# A helical minibinder against an S24 family peptidase

Target, an S24 family peptidase from Halomonadaceae (possibly a single domain): MELPTAEIRELQPRPYGNDLDIHDIEITDENTPLMPHEVEIPFLREVEFAAGDGRTQVIENHGASMRFSLDRLAKAGVQPDKAACATLSGTSMETTIMDGSPIAINRGCTHIIDGKIYALDHGGMLRVKRLYRLPLNRIRLVSDNADEYPEETYMLGHEDAPRILGRVFWWEVFD

Starting binder, 63 residues: DLSPEEEYKKQKYRLFKAMAAKLKYYVKVADENPGDKELIKQAKRNFFLAKSALHRFIKEAKQ

The predicted pose of the binder on its target:
Amino acid sequence: MELPTAEIRELQPRPYGNDLDIHDIEITDENTPLMPHEVEIPFLREVEFAAGDGRTQVIENHGASMRFSLDRLAKAGVQPDKAACATLSGTSMETTIMDGSPIAINRGCTHIIDGKIYALDHGGMLRVKRLYRLPLNRIRLVSDNADEYPEETYMLGHEDAPRILGRVFWWEVFD
Amino acid sequence: DLSPEEEYKKQKYRLFKAMAAKLKYYVKVADENPGDKELIKQAKRNFFLAKSALHRFIKEAKQ
């Protein structure tokens, strides 16, 4: 019988191996000194409408953060001040990204690279989808759980279209 | 009845959901109670303990 008690994972867009912070076994609390090679990346708050005009605004939750290695951010091409964390809600990207996963977003990358995963502000709701460009200034939003979540198409710039927050460059891998 | 691969995925899922629940609570507490530093610190610790447990399980299963 074949052996793999743990399958060899194909290269996934997993940031930097085991998350190396691997040794996250060491408990990181607010009082632990930040090591020279680490940075705290804040979680975004719930997306909320600006009063009176219906526009969505994403605000950082400065009380909640995750630590990342500066080397890993650099290898991913992410400037630390452009990185943000969020929690994904929903099953539309399963099993690539499971409901409840923490994710990290590069807010410095908002132009669409076909097939990459993006965080979107859509009517005040954080959504996470793969994006593809289509002719006539449209975009296609694709869920990895495609059997349950049909793809959607929007015209860029129209009021019902999502606003791209940035490319998701890391998530907790479940497999 | 369950293969070893199925047992592994089931336990990994349980640990993942525990981590996800602790994360949800941590982010909620930090957002809603920004001045309660002890509550936030405890929530953060509980999240990282759950995350560490998941990662240790995955690491040990690869041996």
């Amino acid at each position: 019988m074949e052996l793999p008690t743990a399958e060899i994972r194909e290269l996934q867009p997993r940031p930097y191996g085991n998350d190396l912070d691997i040794h996250d076994i060491e408990i990181t609390d607010e009082n632990t000194p930040l090591m020279p090679h680490e940075v705290e990346i804040p979680f975004l708050r719930e997306v909320e409408f600006a009063a009176g005009d219906g526009r969505t605004q994403v605000i950082e939750n400065h009380g909640a953060s995750m630590r990342f290695s500066l080397d890993r951010l650099a290898k991913a091409g992410v400037q630390p001040d452009k990185a943000a964390c969020a929690t994904l809600s929903g099953t539309s990207m399963e099993t690539t990204i499971m409901d409840g996963s923490p994710i990290a977003i590069n807010r410095g990358c908002t132009h669409i690279i076909d097939g990459k995963i993006y965080a979107l502000d859509h009517g005040g709701m954080l959504r996470v989808k793969r994006l593809y460009r289509l002719p006539l200034n449209r975009i296609r939003l694709v869920s990895d759980n495609a059997d349950e979540y049909p793809e959607e198409t929007y015209m860029l710039g129209h009021e019902d279209a999502p606003r791209i927050l940035g490319r998701v460059f890391w998530w907790e891998v479940f497999d | 009845d369950l293969s070893p691969e199925e047992e592994y995925k089931k336990q990994k899922y349980r640990l993942f959901k525990a981590m996800a629940a602790k994360l949800k609570y941590y982010v909620k507490v930090a957002d809603e109670n920004p001045g309660d530093k002890e509550l936030i610190k405890q929530a953060k610790r509980n999240f990282f303990l759950a995350k560490s447990a998941l990662h240790r399980f995955i690491k040990e299963a690869k041996q």

The site combined hydrophobic side chains, including Phe43, Met98, Pro102 and Phe174, with the acids Asp99, Glu172 and Asp175. From the binder's first helix, Phe16 lay against target Met98 and Phe174, Leu23 against target Phe43, Thr87 and Pro102, and Val27 against target Phe43. From the second, Phe47 met target Met66, and His55 hydrogen-bonded to target Glu172.

All structures and binding effects here were predicted by computation, not measured. Mutations always refer to the binder, and each design was compared with its parent, the best design up to that point.

1. Lys51→Asp + Ser52→His came out far behind in the prediction. Both second-helix residues had only grazed the target, and the variant had no reliable pose. Asp51 may have been repelled by nearby target Glu172, although the histidine could also have contributed.

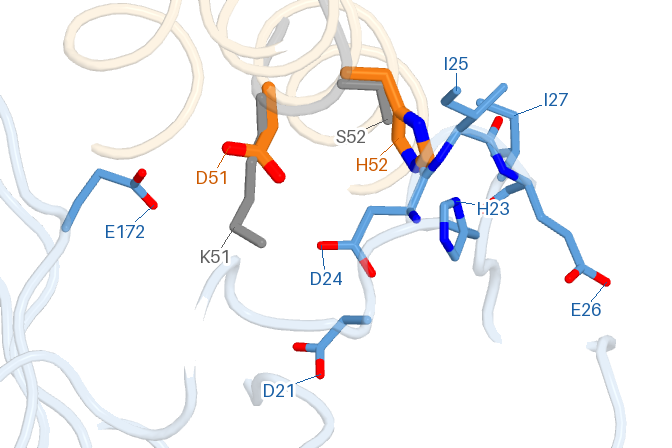
Lys51→Asp + Ser52→His overlaid on the parent's pose near target Ile25 and Glu172, with old side chains gray, new ones orange and target residues blue. In every panel, a dashed line is a polar contact in that particular model; the text goes by what most predictions agree on, which may be fewer bonds.

2. Phe47→His + His55→Arg came out ahead and became the parent. His47 gave up the packing on target Met66, while Arg55, in a shifted pose, formed salt bridges with target Asp24 and Glu172 and lay against Phe174. Binder Lys51 also reached target Glu172. A long cation plausibly suited this acidic patch, though neither mutation was tested alone.

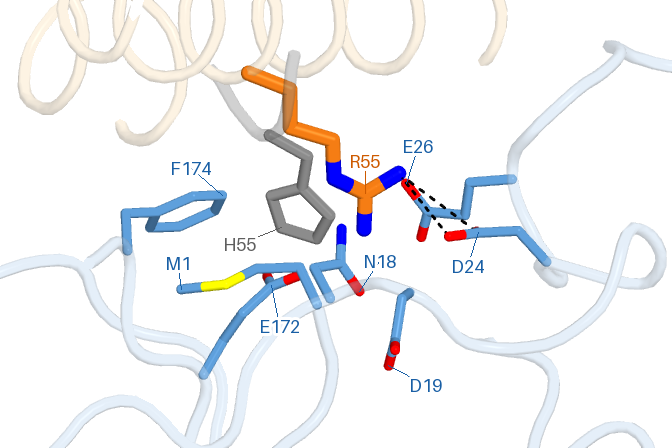
His55→Arg with target Asp24, Glu172 and Phe174.

3. Phe48→Leu + Ile58→Val + Lys59→Arg also finished ahead in the prediction, and all three were carried forward. The smaller Leu48 kept target Ile27 but released Thr28, and position 58 moved from target Phe174 to Asp175. Position 59 still had no stable partner. These contacts did not readily explain the gain.

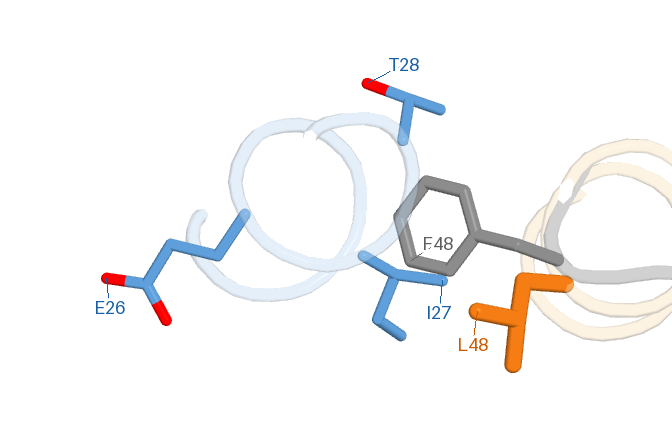
Phe48→Leu beside target Ile27 and Thr28.

4. Phe16→His + Lys51→Phe fell far behind. His16, in the first helix, hydrogen-bonded to the backbone of target Asp99 but no longer covered Phe174. Phe51 packed on target Ile25 and Glu172 without lysine's salt bridge, and the pose moved. Losing either the aromatic packing or the charge pair could have been costly.

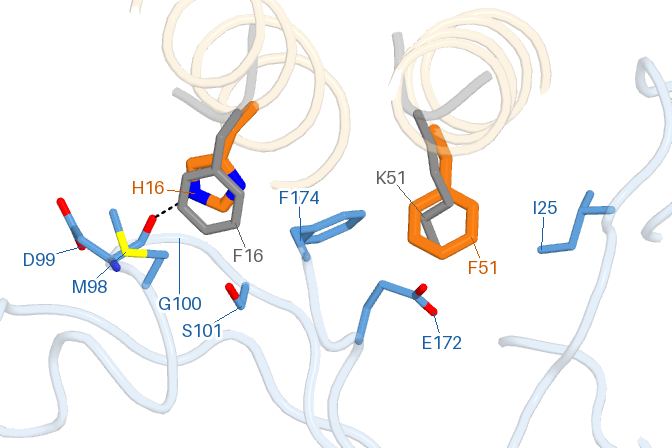
Phe16→His + Lys51→Phe among target Ile25, Met98, Glu172 and Phe174.

5. With Glu7→Lys + Val27→Leu + Lys62→Arg, the design came out far behind. Position 7 stayed free, Leu27 still met target Phe43, and Arg62 preserved a hydrogen bond to the backbone of target Asp175. The binder shifted, but its contacts offered no clear cause.

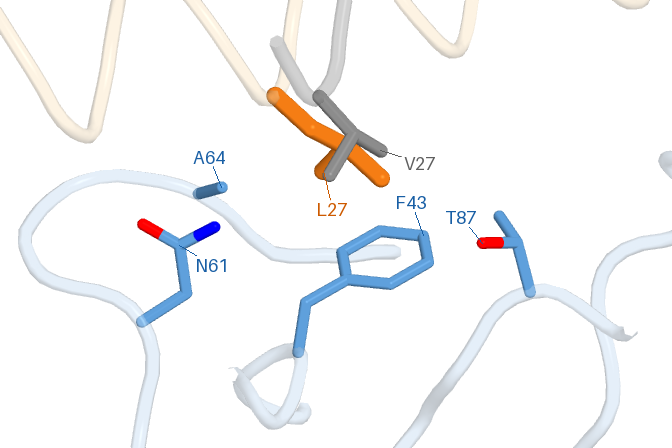
Val27→Leu next to target Phe43 and Thr87.

6. Ile40→Ala + Arg45→His + Val58→Thr trailed the parent by a wide margin. Of these second-helix residues, only Val58 had packed firmly, on target Asp175. Threonine is similar in shape but polar; with no dependable pose, its share of the loss was unclear.

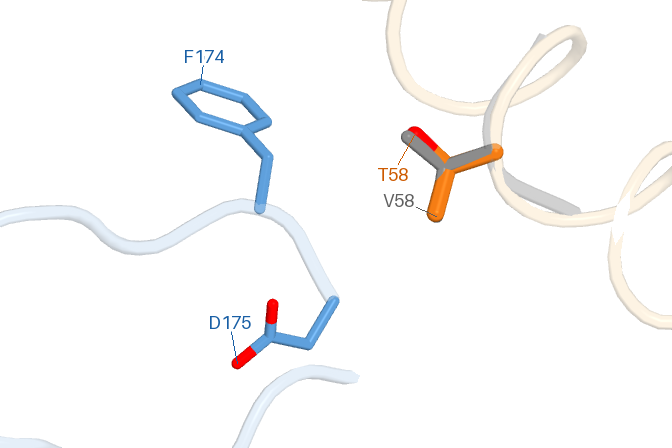
Val58→Thr superimposed on the parent's pose near target Phe174 and Asp175.

7. The prediction put Phe16→Glu + Leu23→Ile + Leu48→Met far behind. No convincing complex emerged. Glutamate replaced a ring that had rested on target Met98 and Phe174, near acidic Asp99, a likely mismatch. The other mutations reshaped side chains that had packed on target Phe43 and Ile27.

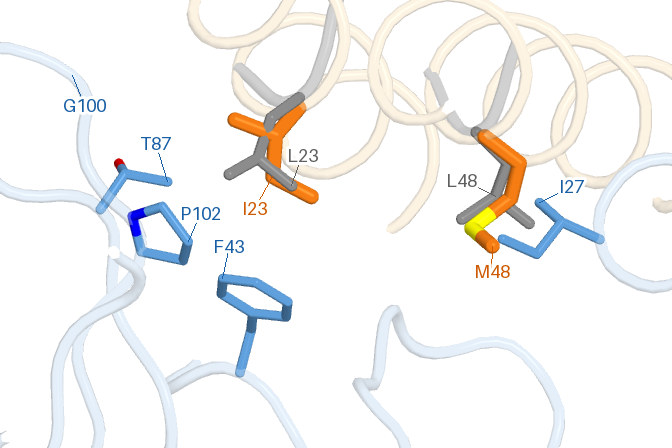
Leu23→Ile + Leu48→Met placed on the parent's pose, with target Ile27, Phe43 and Pro102.

8. Val27→Leu + Lys51→Phe came out far behind. Leu27 stayed on target Phe43, and Phe51 reached target Trp170 but could not pair with the charge of Glu172. As the binder moved, its Lys12 and Lys17 lost their salt bridges to target Asp175 and Asp99. The new aromatic contact apparently did not compensate.

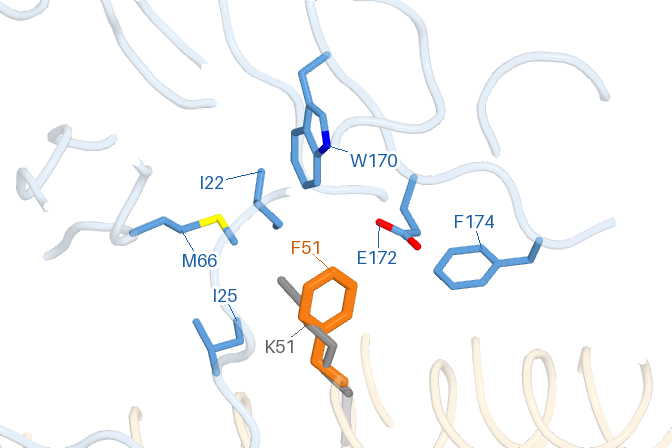
Lys51→Phe near target Trp170, Glu172 and Phe174.

9. Lys12→His + Ala30→Glu + Leu54→Phe landed well behind the parent. Lys12 had bonded to the backbone of target Phe174 and paired with Asp175, roles that a shorter, mostly neutral histidine would struggle to fill. Larger residues at 30 and 54 might have crowded target Gly63 and Phe174, respectively, but the pose was too uncertain to tell.

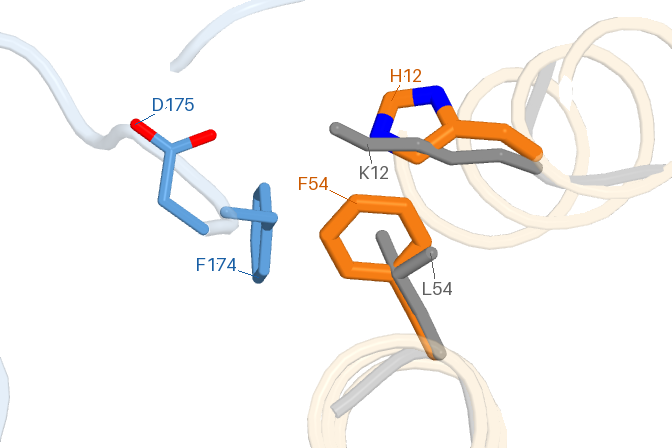
Lys12→His + Leu54→Phe overlaid on the parent's pose at target Phe174 and Asp175.

10. Phe16→Glu + Tyr26→Leu + Leu54→Met ended far behind in the prediction. The variant lacked a credible pose. Besides again putting an acid in place of Phe16, it removed the tyrosine that had packed on target Ala64 and hydrogen-bonded to the backbone of Ser65, and altered a contact with target Phe174.

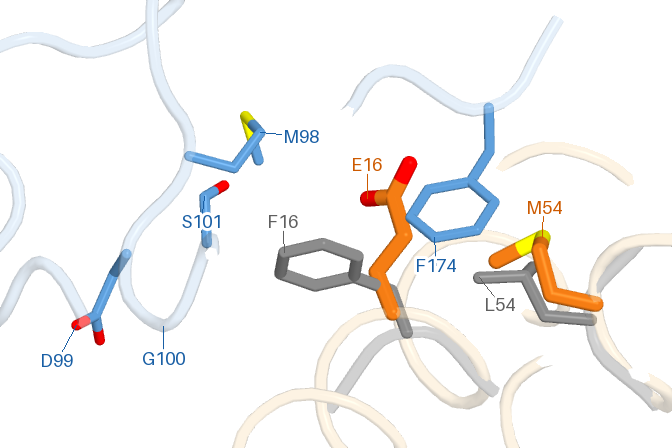
Phe16→Glu + Leu54→Met set on the parent's pose near target Met98, Asp99 and Phe174.

11. Tyr13→Val + Asp31→Pro + Lys41→Glu came out far behind. Positions 13 and 41 lost only marginal contacts. Pro31 removed a like-charge approach to target Glu46 and packed on target Arg45 and Asn61, but the pose changed and binder Lys17 lost target Asp99. Proline may have disturbed the end of the first helix.

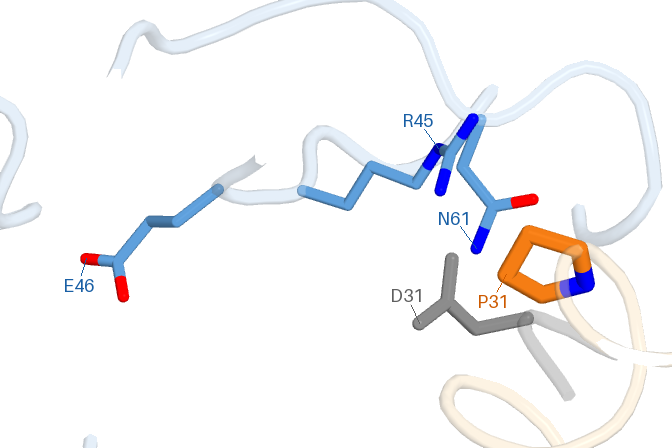
Asp31→Pro with target Arg45, Glu46 and Asn61.

12. Val27→Leu + His47→Phe left the design far behind its parent. Phe47 regained target Met66 and Leu27 kept target Phe43, yet the binder shifted. Its Lys12 lost the salt bridge to target Asp175, and its Lys51 stopped packing on target Glu172 and Phe174.

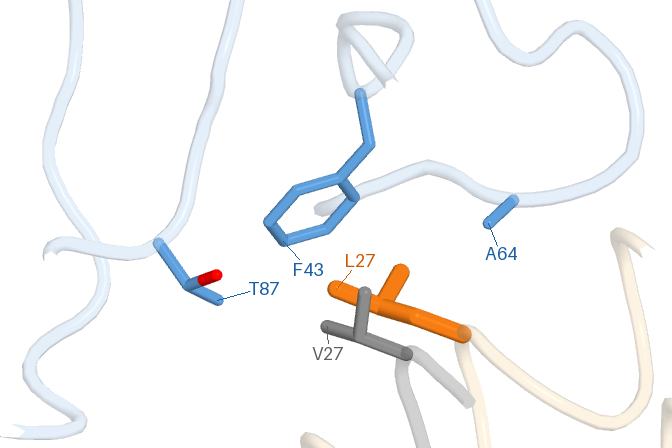
Val27→Leu beside target Phe43, Ala64 and Thr87.

13. Asp31→Lys + Leu48→Val + Ser52→Met was predicted to lag far behind. Reversing the charge near target Glu46 might have helped, but target Arg45 was also close. Positions 48 and 52 both faced target Ile27, and without a trustworthy pose the effects could not be separated.

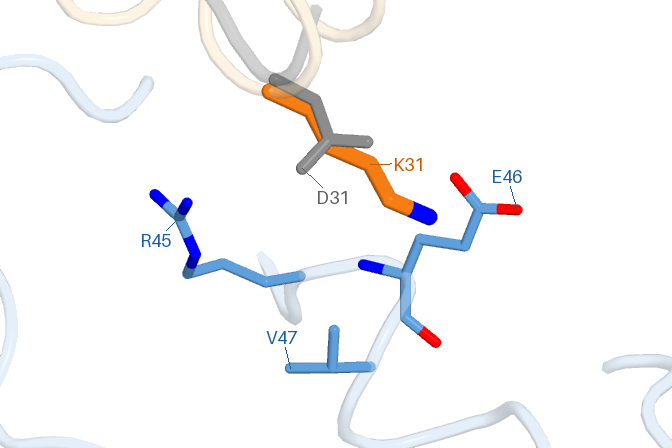
Asp31→Lys superimposed on the parent's pose near target Arg45 and Glu46.

14. Asp1→Gly + Lys51→Phe came out far behind. Position 1 had no steady contact in either form, making Phe51 the likelier cause. It touched target Glu172 without a salt bridge, and in the shifted pose binder Lys12, Met19 and Arg55 all lost interactions with target Phe174.

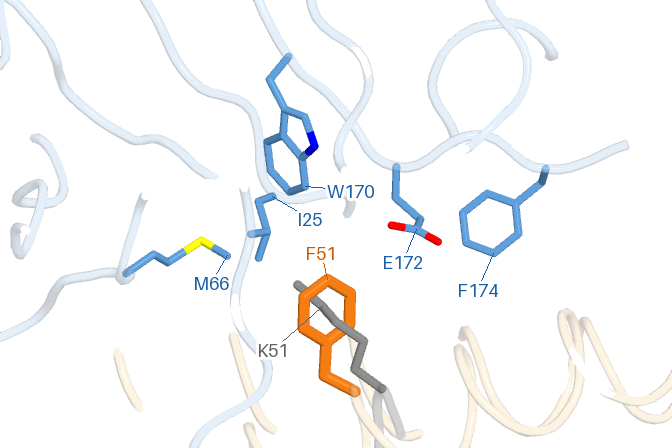
Lys51→Phe amid target Met66, Trp170, Glu172 and Phe174.

15. Val27→Leu + Lys41→Ala dropped far behind in the prediction. Position 41 was peripheral before and after. Leu27 again met target Phe43, and again the binder moved, its Lys12 losing target Asp175 and its Leu48 losing target Ile27. The longer side chain at 27 may have displaced the helix.

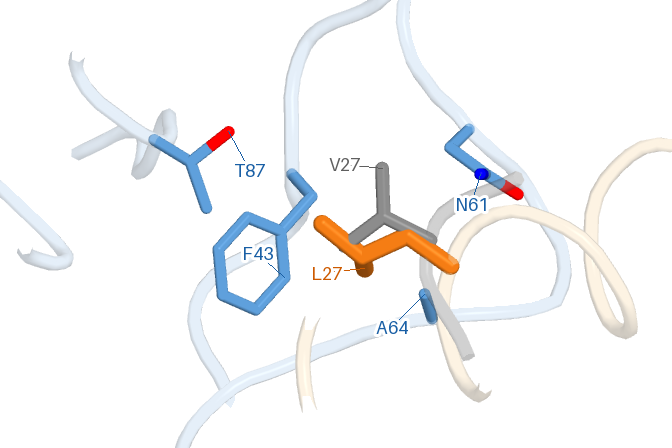
Val27→Leu facing target Phe43, Asn61 and Thr87.

16. Ala20→Gln + Leu48→Met + Arg56→Asn finished a long way behind. Gln20 stayed on target Gly100 and added a hydrogen bond to the backbone of Asp99, whereas Met48 left target Ile27. Position 56 remained free. The pose changed and binder Arg55 lost its salt bridge to target Glu172, perhaps outweighing the new bond.

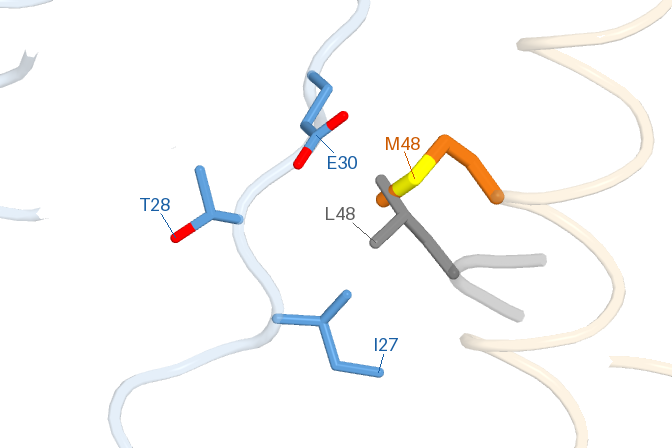
Leu48→Met near target Ile27, Thr28 and Glu30.

17. For Asp31→Ser + Arg55→Ile + Arg59→Ile, the predicted result lay far behind the parent. No reliable pose was found. Arg59 had lacked a steady partner and Asp31 had sat near a like charge, so losing Arg55's salt bridge to target Glu172 seemed the most plausible cause.

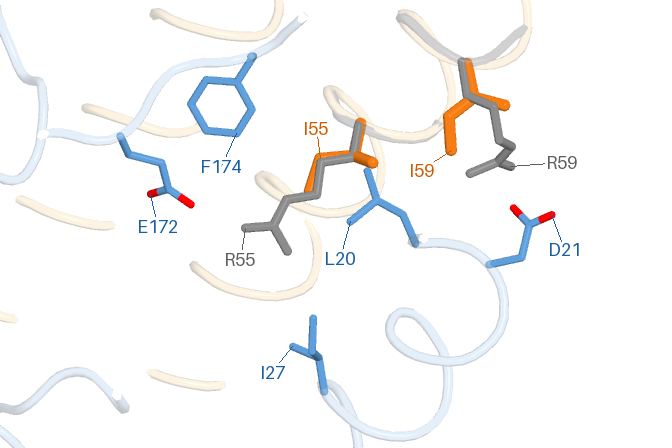
Arg55→Ile + Arg59→Ile placed on the parent's pose near target Glu172 and Phe174.

18. Tyr26→Met + Asp31→Leu + Lys37→Arg came out far behind. The binder shifted, Leu31 packed on target Arg45, and position 37 stayed unengaged. Met26 merely brushed target Phe43, giving up tyrosine's packing on target Ala64 and its bond to the Ser65 backbone, which may have helped fix the helix in place.

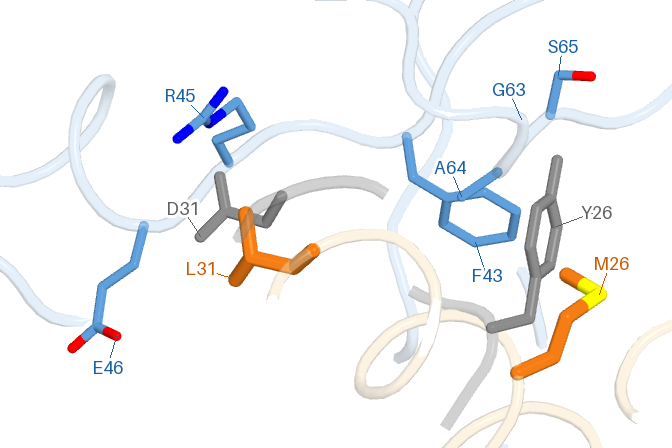
Asp31→Leu + Tyr26→Met with target Phe43, Arg45, Ala64 and Ser65.

19. Ala20→Lys + Leu23→Phe + Leu48→Trp fell far behind in the prediction. Each enlarged a side chain already against the target, at Gly100, the Phe43 patch and Ile27, respectively. Crowding was a reasonable inference, though no dependable pose was available to show it.

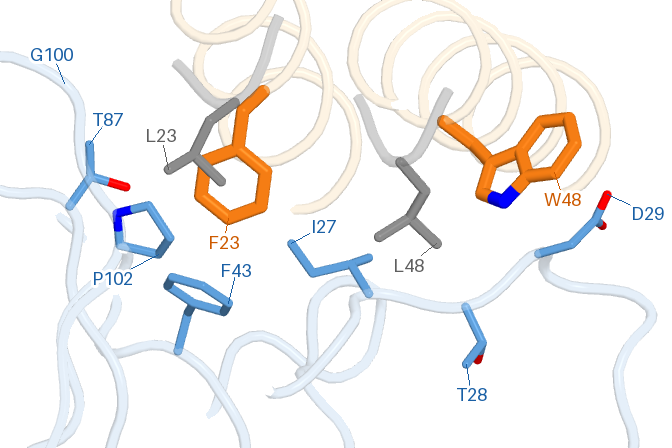
Leu23→Phe + Leu48→Trp overlaid on the parent's pose among target Ile27, Phe43 and Pro102.

Design 3 was the best overall. It carried Phe47→His + Phe48→Leu + His55→Arg + Ile58→Val + Lys59→Arg and came out far ahead of the starting binder, with a confidently predicted interface.

Final binder: DLSPEEEYKKQKYRLFKAMAAKLKYYVKVADENPGDKELIKQAKRNHLLAKSALRRFVREAKQ

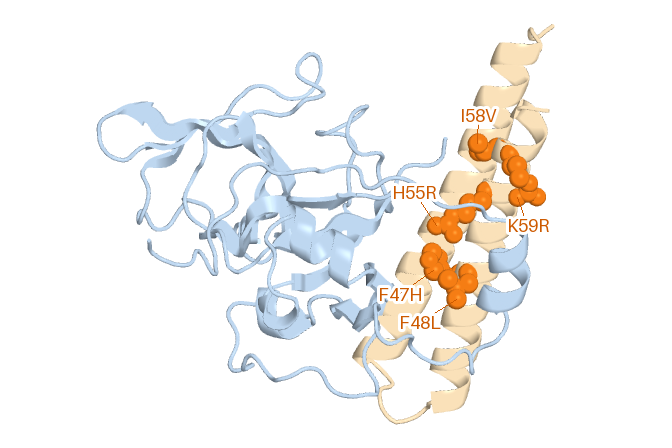
The final complex, with the target pale blue, the binder pale orange and side chains that differ from the start as orange spheres.

The predictions favored a binder that met the target's acids with long cations: Lys51 and Arg55 at Glu172, Lys12 at Asp175 and Lys17 at Asp99. They favored hydrophobic packing alongside these, with binder Phe16, Met19 and Leu54 around target Phe174, Leu23 and Val27 on target Phe43, and Leu48 on target Ile27. Binder Tyr26 supplied a hydrogen bond to the target backbone, and small alanines at 20 and 30 lay against target Gly100 and Gly63.

Because mutations always came in groups, the lessons for single positions remained inferences. The most consistent were to avoid replacing binder Lys51 with an acidic or aromatic residue, making Phe16 polar, or lengthening Val27 to leucine. New contacts did not pay off in the predictions when the binder also slipped from its pose and lost its salt bridges.